# Substitutions in a minibinder against a Maribacter DUF4251 protein

The target is a DUF4251 domain-containing protein from Maribacter.

Target sequence: MKTIVASFVVLSILFSCSSTKNSISDTHPIHSLISSRSFEFTADWANPMVTQSMNAIANSGLIPPGSTISRINLAGNPNYLKVFGDSVSANLPYYGERQFGGGYGSATGIEFNGIPEDYKQTFDTDNGKYTVSFNISDKSDRYYVIMAIFPSKSTTVVVSLNNRNSIRYEGAIEALESNIKQ

Starting binder sequence: SIEDIEFIAKFKKEELKEYAKKLIENYSIKEIEKIYEKFQEKAKKYKNDPDISSKLAIVIGQLALYLLNN

Computed backbone of the complex, before any changes:
């Protein structure tokens, strides 16, 4: 009797796991948006990597109004990351250890424009999202970008930099208004 | 040493995502934070080597993704 009950519980757990995947309809609009290679990300929030030295900055009063050291409100700060054809382009504000000592960092955001290396976009059926990643160099800076794009178009972007701490952005993508077709 | 440049240089770029996943699986989040910092120092030191820089950026990016999501 106990053995039968234990087997039933285990079987019930397996059914729950096996019956759920975060798949979306093959006709969901997100598929055509991503495959178009014609979309723009706009960030609403920046999430800098918080280090022990940045905790000291958080207590200094230099954090923008409506923000914390780990979540910076980007309202009124135009920004983008565009994917268009074989090219990518970005202008994202940067916040990190060098950014919080005054107004010094506002002119040194993340900026790139060109053809990325190792561009990959993959649908993650287990999590029901697209992942887009690429390497790009611009001037002396080298970037690795990881985008997680959900069917709602809600998107996070992580940028790894060779000379500054990594940063995440929260926002959404929209179709670019290219008008070359349709 | 986990951040050994000669070791990292032997990976192909497509293998480094899996390498970072193994680091995440075998170390605590606080240890991963320290590993991230070590890789970041190496990336700064090797910024003029495009191949090494690109490989370090992939590992750093995967570690940063994990740290920022947790």
């Amino acid at each position: 009797m106990k053995t039968i009950v234990a087997s039933f519980v285990v079987l019930s757990i397996l059914f729950s796991c096996s019956s759920t995947k975060n798949s979306i309809s093959d006709t969901h609009p997100i598929h055509s948006l991503i495959s178009s290679r014609s979309f723009e990300f706009t960030a609403d929030w920046a999430n800098p990597m918080v280090t022990q030295s940045m905790n000291a900055i958080a207590n200094s009063g230099l954090i923008p109004p409506g923000s914390t050291i780990s979540r910076i409100n980007l309202a009124g700060n135009p920004n983008y990351l565009k994917v268009f054809g074989d090219s990518v382009s970005a202008n994202l504000p940067y916040y990190g250890e060098r950014q919080f000592g005054g107004g010094y960092g506002s002119a040194t955001g993340i900026e790139f424009n060109g053809i990325p290396e190792d561009y990959k976009q993959t649908f993650d059926t287990d999590n029901g999202k697209y992942t887009v990643s690429f390497n790009i160099s611009d001037k002396s800076d080298r970037y690795y970008v990881i985008m997680a794009i959900f069917p709602s178009k809600s998107t996070t972007v992580v940028v790894s930099l060779n000379n500054r701490n990594s940063i995440r952005y929260e926002g959404a993508i929209e179709a670019l208004e290219s008008n070359i077709k349709q | 040493s986990i951040e050994d440049i000669e070791f990292i240089a032997k990976f192909k770029k497509e293998e480094l995502k899996e390498y970072a996943k193994k680091l995440i699986e075998n170390y605590s989040i606080k240890e991963i934070e320290k590993i991230y910092e070590k890789f970041q120092e190496k990336a700064k030191k090797y910024k003029n080597d495009p191949d090494i820089s690109s490989k370090l950026a992939i590992v750093i990016g995967q570690l940063a993704l994990y740290l920022l999501n947790n």

All structures and changes in binding described here are computed predictions, not measurements.

## Gln40His + Lys44Arg + Ile60Gln

Predicted binding of the Gln40His + Lys44Arg + Ile60Gln variant is much weaker than that of the starting sequence, which remains the working design. In binder helix 3, Gln40 hydrogen-bonds to the backbone of target Leu161 and Arg164, whereas histidine keeps only the Arg164 bond. Arg44 preserves a backbone bond to target Asn162, and Gln60 in helix 4 bonds to target Leu161. These contacts do not explain so large a loss.

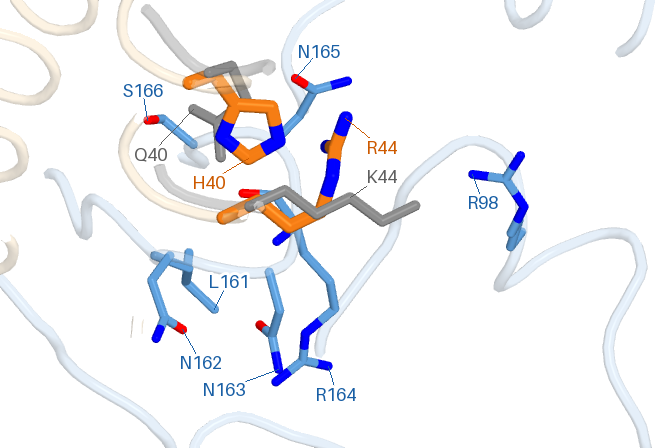
Gln40His and Lys44Arg near target Arg98 and Leu161 to Ser166, with old side chains gray, new ones orange and target residues blue. Dashes in these pictures mark polar contacts in a single prediction; the text counts only contacts that most of the models share.

## Gln40Arg + Lys47Arg + Ile60Thr

The computed affinity conferred by Gln40Arg + Lys47Arg + Ile60Thr trails that of the working design. Arg40 trades glutamine's bonds to the target backbone for a salt bridge with target Glu97, and Thr60 bonds to target Ser160. Binder loop position 47 loses its backbone bond to target Arg142 and rests against target Asn162, which binder Ala43 no longer contacts. The new polar pairings apparently do not offset the rearrangement.

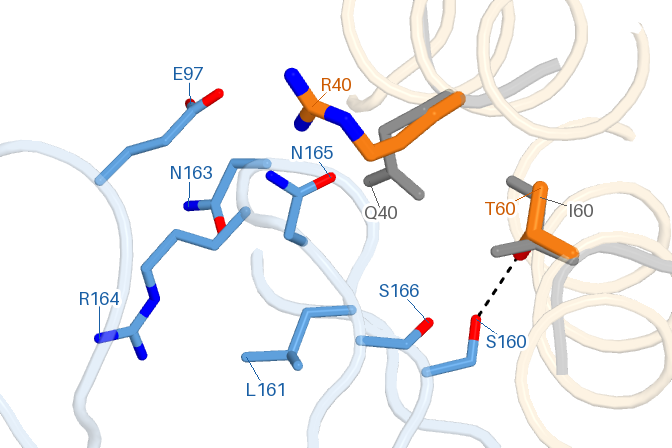
Gln40Arg and Ile60Thr with target Glu97, Ser160, Leu161, Arg164 and Asn165.

## Lys13Tyr + Tyr36Leu + Lys44Thr

Modelled binding by the Lys13Tyr + Tyr36Leu + Lys44Thr variant falls far below that of the working design. The binder cannot be placed reliably, so only the former contacts are informative. Lys13 in helix 2 pairs with target Glu117 and Asp118, while Tyr36 in helix 3 lies against target Met49 and hydrogen-bonds to target Asn165 and Ser166. Removing the charge or the aromatic ring and its hydroxyl could each contribute.

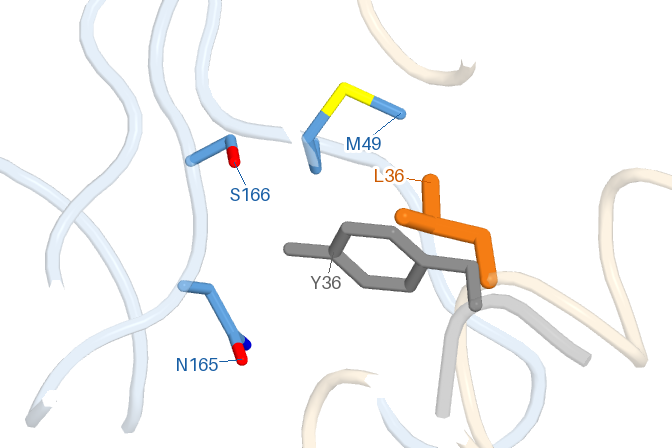
Tyr36Leu beside target Met49, Asn165 and Ser166.

## Ile58Asn + Leu68Pro

For the Ile58Asn + Leu68Pro variant, predicted binding is much weaker than the working design's. In helix 4, Asn58 maintains contact with target Tyr144 and adds a hydrogen bond. Leu68 nestles among target Met49, Ile167 and Arg168, bonding to the last through its own backbone, but Pro68 merely grazes Arg168. The binder shifts and its Lys13 separates from target Glu117, perhaps because proline both distorts the helix end and removes an anchor.

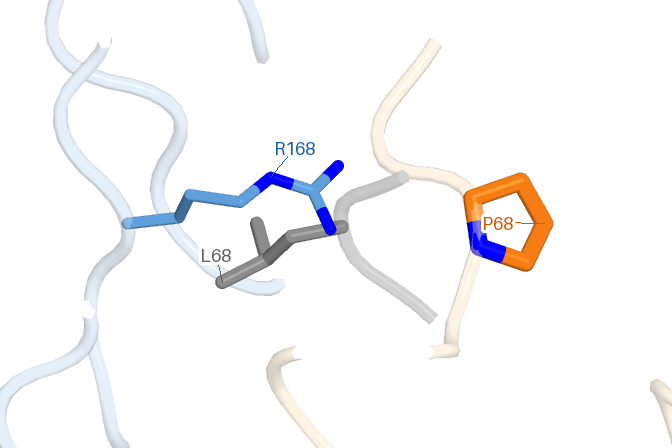
Leu68Pro near target Arg168, with the old binder superimposed on the new pose.

## Ile60Leu + Asn69Gly

The affinity expected from Ile60Leu + Asn69Gly is below that of the working design. Either side chain at binder position 60 only skims target Ser160 and Ser166. At the end of helix 4, glycine removes the hydrogen bond from Asn69 to target Arg168, and binder Leu65 loses contact with target Ile146 and Val158. A more flexible helix end is a plausible cause.

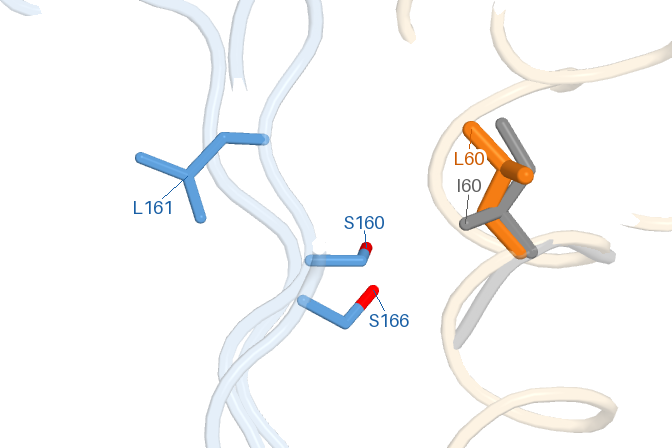
Ile60Leu facing target Ser160, Leu161 and Ser166.

## Phe11Tyr + Leu68Trp

Computed binding by the Phe11Tyr + Leu68Trp variant trails that of the working design. Binder loop position 11 makes no persistent target contact with either residue. Trp68 reaches further than leucine, to target Asn47, Val158 and Ser166, but binder positions 68 and 69 both lose their hydrogen bonds to target Arg168. The indole may be too bulky to preserve that geometry.

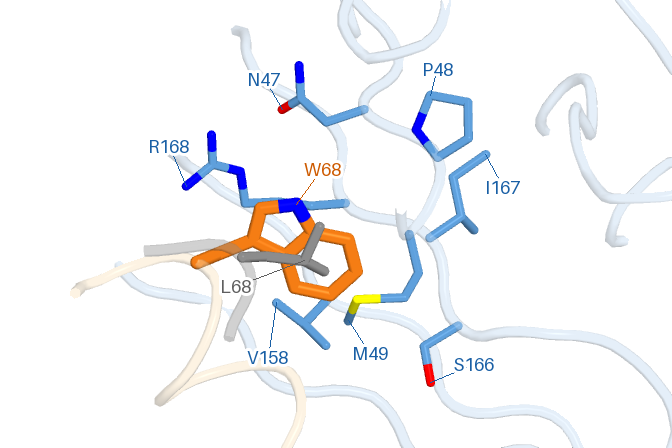
Leu68Trp among target Asn47 to Met49, Val158 and Ser166 to Arg168.

## Gly61Lys + Ala64Pro

The Gly61Lys + Ala64Pro variant is predicted to bind far more weakly than the working design. No dependable model of the complex emerges. Gly61 and Ala64 lie where helix 4 faces the target's strands, both lightly touching target Val158. A long, charged lysine probably lacks room there, and a mid-helix proline may disrupt the backbone.

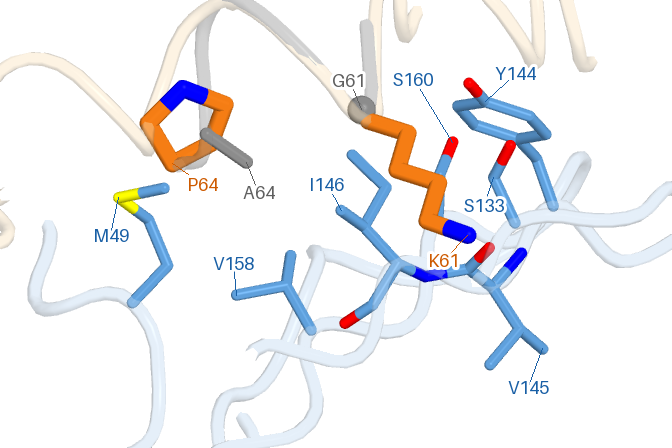
Gly61Lys and Ala64Pro, overlaid on the earlier design's pose, near target Met49, Tyr144, Ile146, Val158 and Ser160.

## Pro50Ser + Ser53Glu + Gln62Tyr

The predicted affinity conferred by Pro50Ser + Ser53Glu + Gln62Tyr exceeds that of the working design, and all three helix 4 substitutions are carried forward. Ser50 gives up most of proline's contact with target Arg142, but Glu53 forms a salt bridge with that arginine. Tyr62 retains glutamine's hydrogen bond to target Tyr144 while laying its ring against target Tyr144 and Ile146. Charge pairing and nonpolar burial may both help, although their shares cannot be separated.

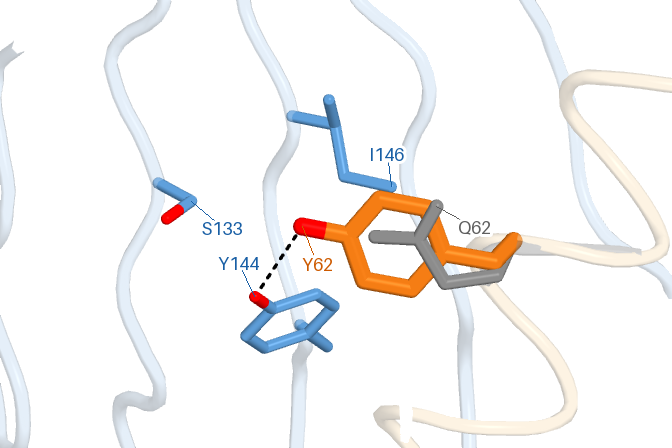
Gln62Tyr with target Ser133, Tyr144 and Ile146.

## Lys44Glu + Glu53Gln

Modelled binding by the Lys44Glu + Glu53Gln variant lags far behind that of the new working design. Gln53 still touches target Arg142 but lacks the charge for a salt bridge. Glu44 loses the backbone bond to target Asn162, and binder Tyr62 no longer hydrogen-bonds to target Tyr144. The result is consistent with a useful charge at position 53, though it does not isolate that effect.

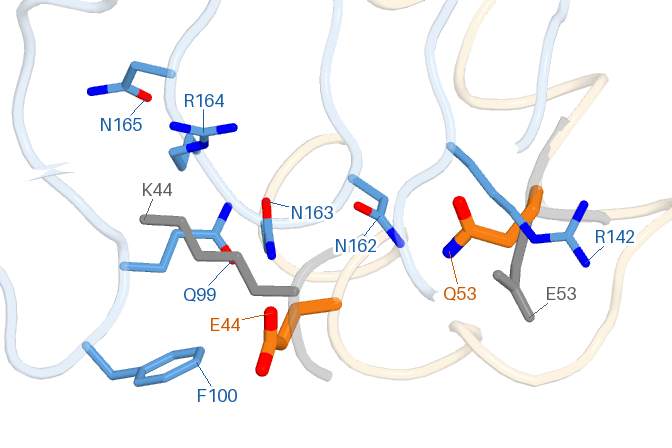
Lys44Glu and Glu53Gln near target Phe100, Arg142, Asn162 and Asn163.

## Glu53Pro + Leu68Gln

For the Glu53Pro + Leu68Gln variant, computed binding is much weaker than the working design's. Pro53 also forfeits the salt bridge to target Arg142 and may strain helix 4. Gln68 gains a bond to the backbone of target Asn47 but leaves target Ile167, suggesting that an amide is a poor match for this partly hydrophobic patch.

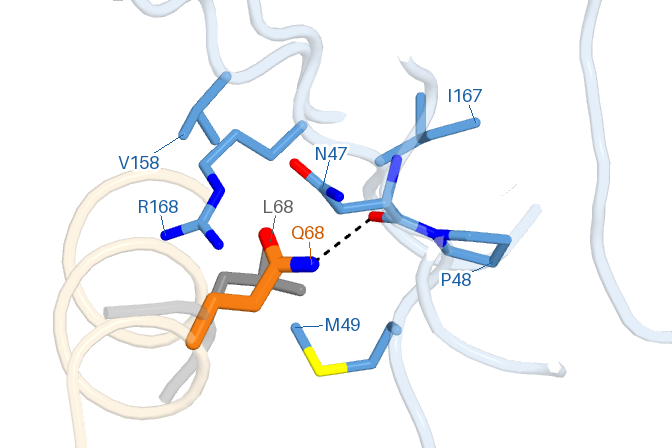
Leu68Gln among target Asn47 to Met49, Val158, Ile167 and Arg168.

## Tyr36Thr + Gln40Asn + Asn69Glu

The affinity predicted for Tyr36Thr + Gln40Asn + Asn69Glu falls far short of the working design's. The variant's position on the target is uncertain. All three original residues form hydrogen bonds: Tyr36 to target Ser166, Gln40 to target Leu161 and Arg164, and Asn69 to target Arg168. The shorter helix 3 side chains may fail to span the gap.

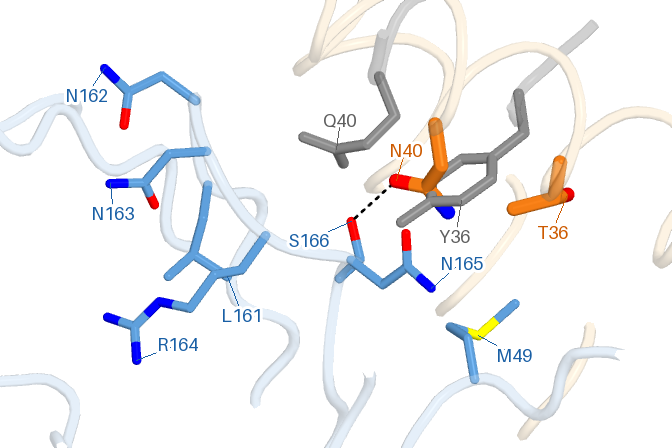
Tyr36Thr and Gln40Asn with target Met49 and Leu161 to Ser166.

## Ser54Glu + Ile60Leu

Expected binding by the Ser54Glu + Ile60Leu variant trails that of the working design. Glu54 in helix 4 forms a salt bridge with target Arg142, but also approaches target Glu117 and Asp118, where repulsion may outweigh the gain. Binder Leu60 again makes only glancing contact, and a cost from it cannot be excluded.

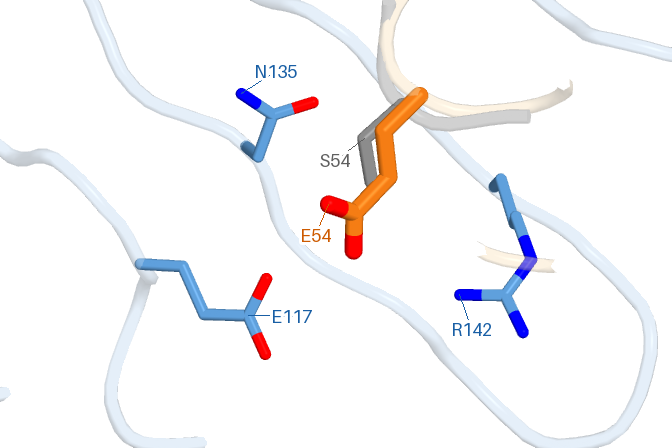
Ser54Glu near target Glu117, Asn135 and Arg142.

## Ala57Leu + Leu68Phe

Predicted binding of the Ala57Leu + Leu68Phe variant is stronger than that of the working design, which takes on both substitutions. In helix 4, Leu57 exchanges alanine's backbone bond to target Ser160 for packing against target Arg142, Tyr143 and Ser160 to Asn162. Phe68 keeps leucine's contacts and extends to target Asn47, Pro48, Val158 and Ser166. Unlike tryptophan, it preserves the hydrogen bonds to target Arg168. Both substitutions plausibly fill space better, but neither is tested alone.

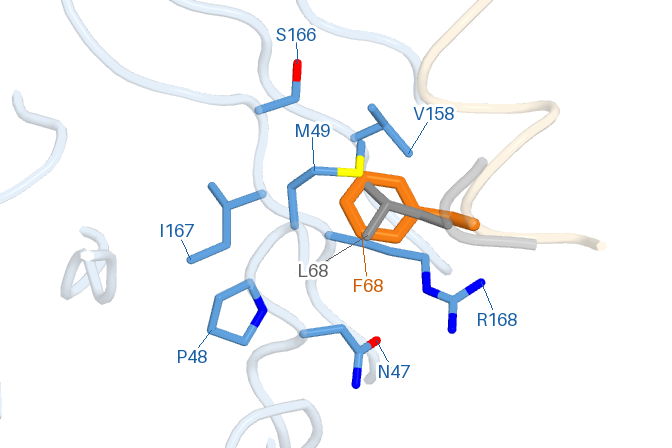
Leu68Phe among target Asn47 to Met49, Val158 and Ser166 to Arg168.

## Gln40Glu + Ser50Leu + Ala64Gln

The modelled affinity conferred by Gln40Glu + Ser50Leu + Ala64Gln is far below that of the updated working design. Leu50 leans on target Arg142, while Glu40 and Gln64 both hydrogen-bond to target Ser166. Binder Tyr36 loses its packing against that serine and its bond to the serine's backbone, and binder positions 40 and 44 lose their bonds to target Leu161, Asn162 and Arg164. Crowding around the serine may unseat helix 3.

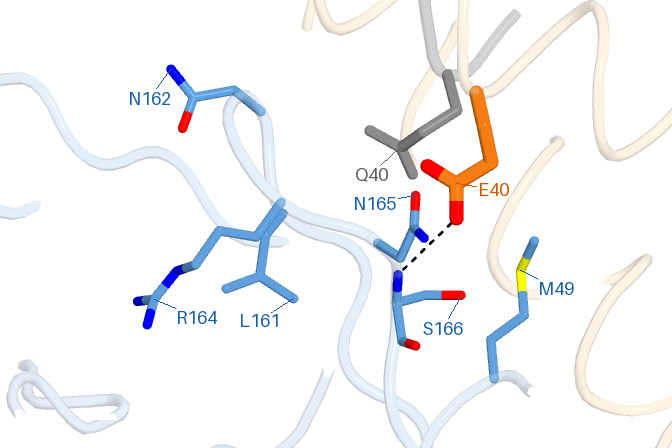
Gln40Glu with target Met49, Leu161, Asn162 and Arg164 to Ser166.

## Glu53Tyr + Leu57Glu

Computed binding by the Glu53Tyr + Leu57Glu variant trails the working design's by a wide margin. Tyr53 bonds to the backbone of target Asn162 but cannot form the salt bridge with target Arg142. Glu57 bonds to the backbone of target Leu161, yet loses leucine's contacts with target Arg142, Tyr143 and Asn162. Partly burying a carboxylate in place of leucine probably adds to the cost.

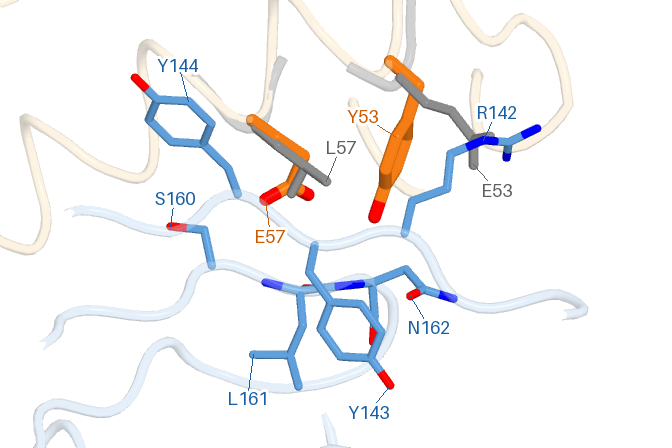
Glu53Tyr and Leu57Glu against target Arg142 to Tyr144 and Ser160 to Asn162.

## Tyr36Asn + Phe68Trp

The Tyr36Asn + Phe68Trp variant is predicted to bind more weakly than the working design. Asn36 only brushes target Met49 and no longer reaches target Ser166. Trp68 lacks phenylalanine's contact with target Pro48, and binder positions 68 and 69 again lose their bonds to target Arg168. That recurrence suggests a size limit, although the loss of Tyr36 may also matter.

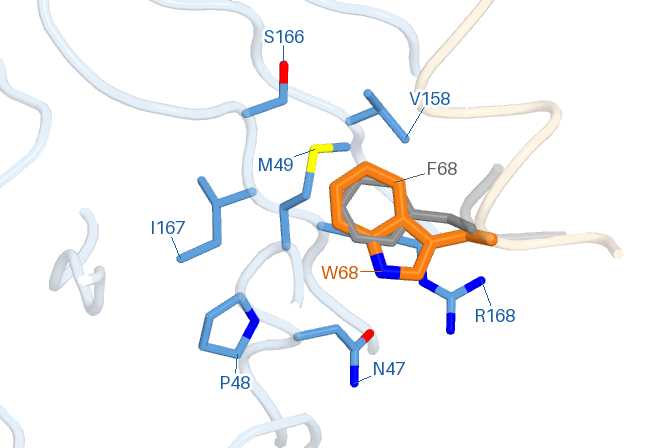
Phe68Trp among target Asn47 to Met49, Val158 and Ser166 to Arg168.

## Gln40Ala + Lys44Tyr + Tyr62Trp

The computed affinity conferred by Gln40Ala + Lys44Tyr + Tyr62Trp roughly equals that of the working design, which stays unchanged. Ala40 and Tyr44 give up the bonds to the backbone of target Leu161, Asn162 and Arg164. Trp62 keeps tyrosine's interactions and adds target Thr131, while binder Glu41 meets target Phe100. Either the added packing compensates or the lost bonds contribute little.

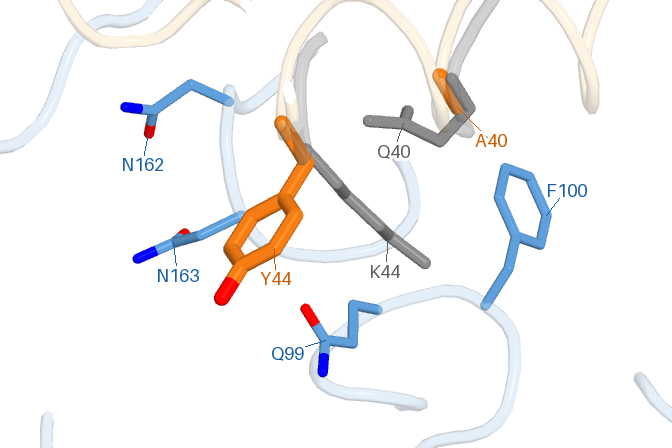
Gln40Ala and Lys44Tyr near target Gln99, Phe100, Asn162 and Asn163, with the old binder superimposed on the new pose.

## Lys44Ala + Lys47Arg

Predicted binding by the Lys44Ala + Lys47Arg variant resembles that of the working design, and neither substitution is adopted. Ala44 contacts target Phe100 instead of Asn163 and Arg164, and retains the backbone bond to target Asn162. Binder Arg47, like lysine, stays at the fringe of the interface. Neither lysine side chain appears essential.

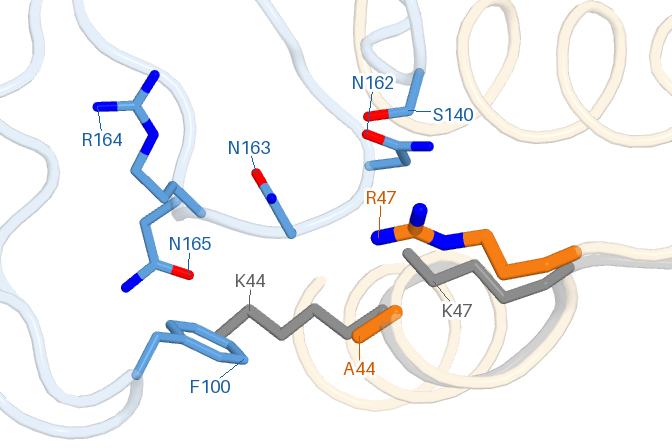
Lys44Ala and Lys47Arg near target Phe100, Ser140 and Asn162 to Asn165.

## Pro50Ser + Ser53Glu + Ala57Leu + Gln62Tyr + Leu68Phe

The best design overall carries these five helix 4 substitutions. It is predicted to bind far more strongly than the starting sequence, and its interface is modelled with confidence.

Final binder sequence: SIEDIEFIAKFKKEELKEYAKKLIENYSIKEIEKIYEKFQEKAKKYKNDSDIESKLLIVIGYLALYLFNN

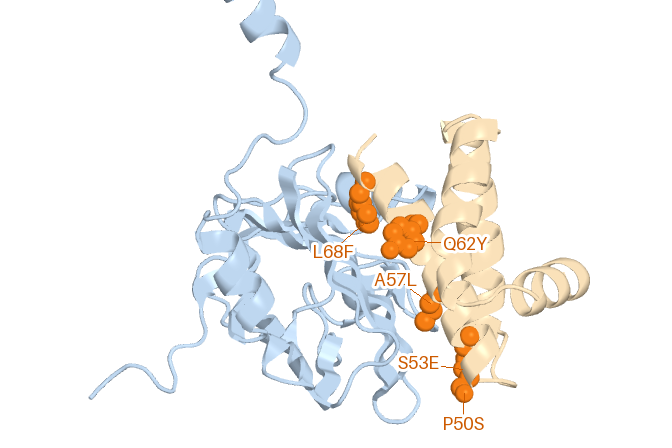
The final complex, with the target pale blue, the binder pale orange and side chains that differ from the start as orange spheres.

## What the predictions favor

The predictions favor a helix that fits closely along the target's strands, though each residue's role is inferred from combined substitutions. Binder position 53 suits an acidic residue paired with target Arg142, position 57 a leucine between target Tyr143 and Leu161, and position 62 a hydrogen-bonding aromatic against target Tyr144 and Ile146. Phenylalanine at 68 covers the patch around target Met49 and Ile167 while leaving its own backbone and Asn69 bonded to target Arg168.

Outside that helix, the favored designs keep Tyr36 against target Met49 and Ser166, and Lys13 beside target Glu117 and Asp118. Binder positions 44 and 47 allow some variation. At position 40, only the alanine replacement appears in a variant without a predicted loss.

The predictions disfavor variants with proline introduced into helix 4, long side chains at 61 or 64, tryptophan or glutamine at 68, a smaller residue at 36, or glutamate at 54 or 57. Every variant replacing Ile60 also fares worse, and extra hydrogen bonds are no assurance of stronger predicted binding when they displace existing packing or charge pairs.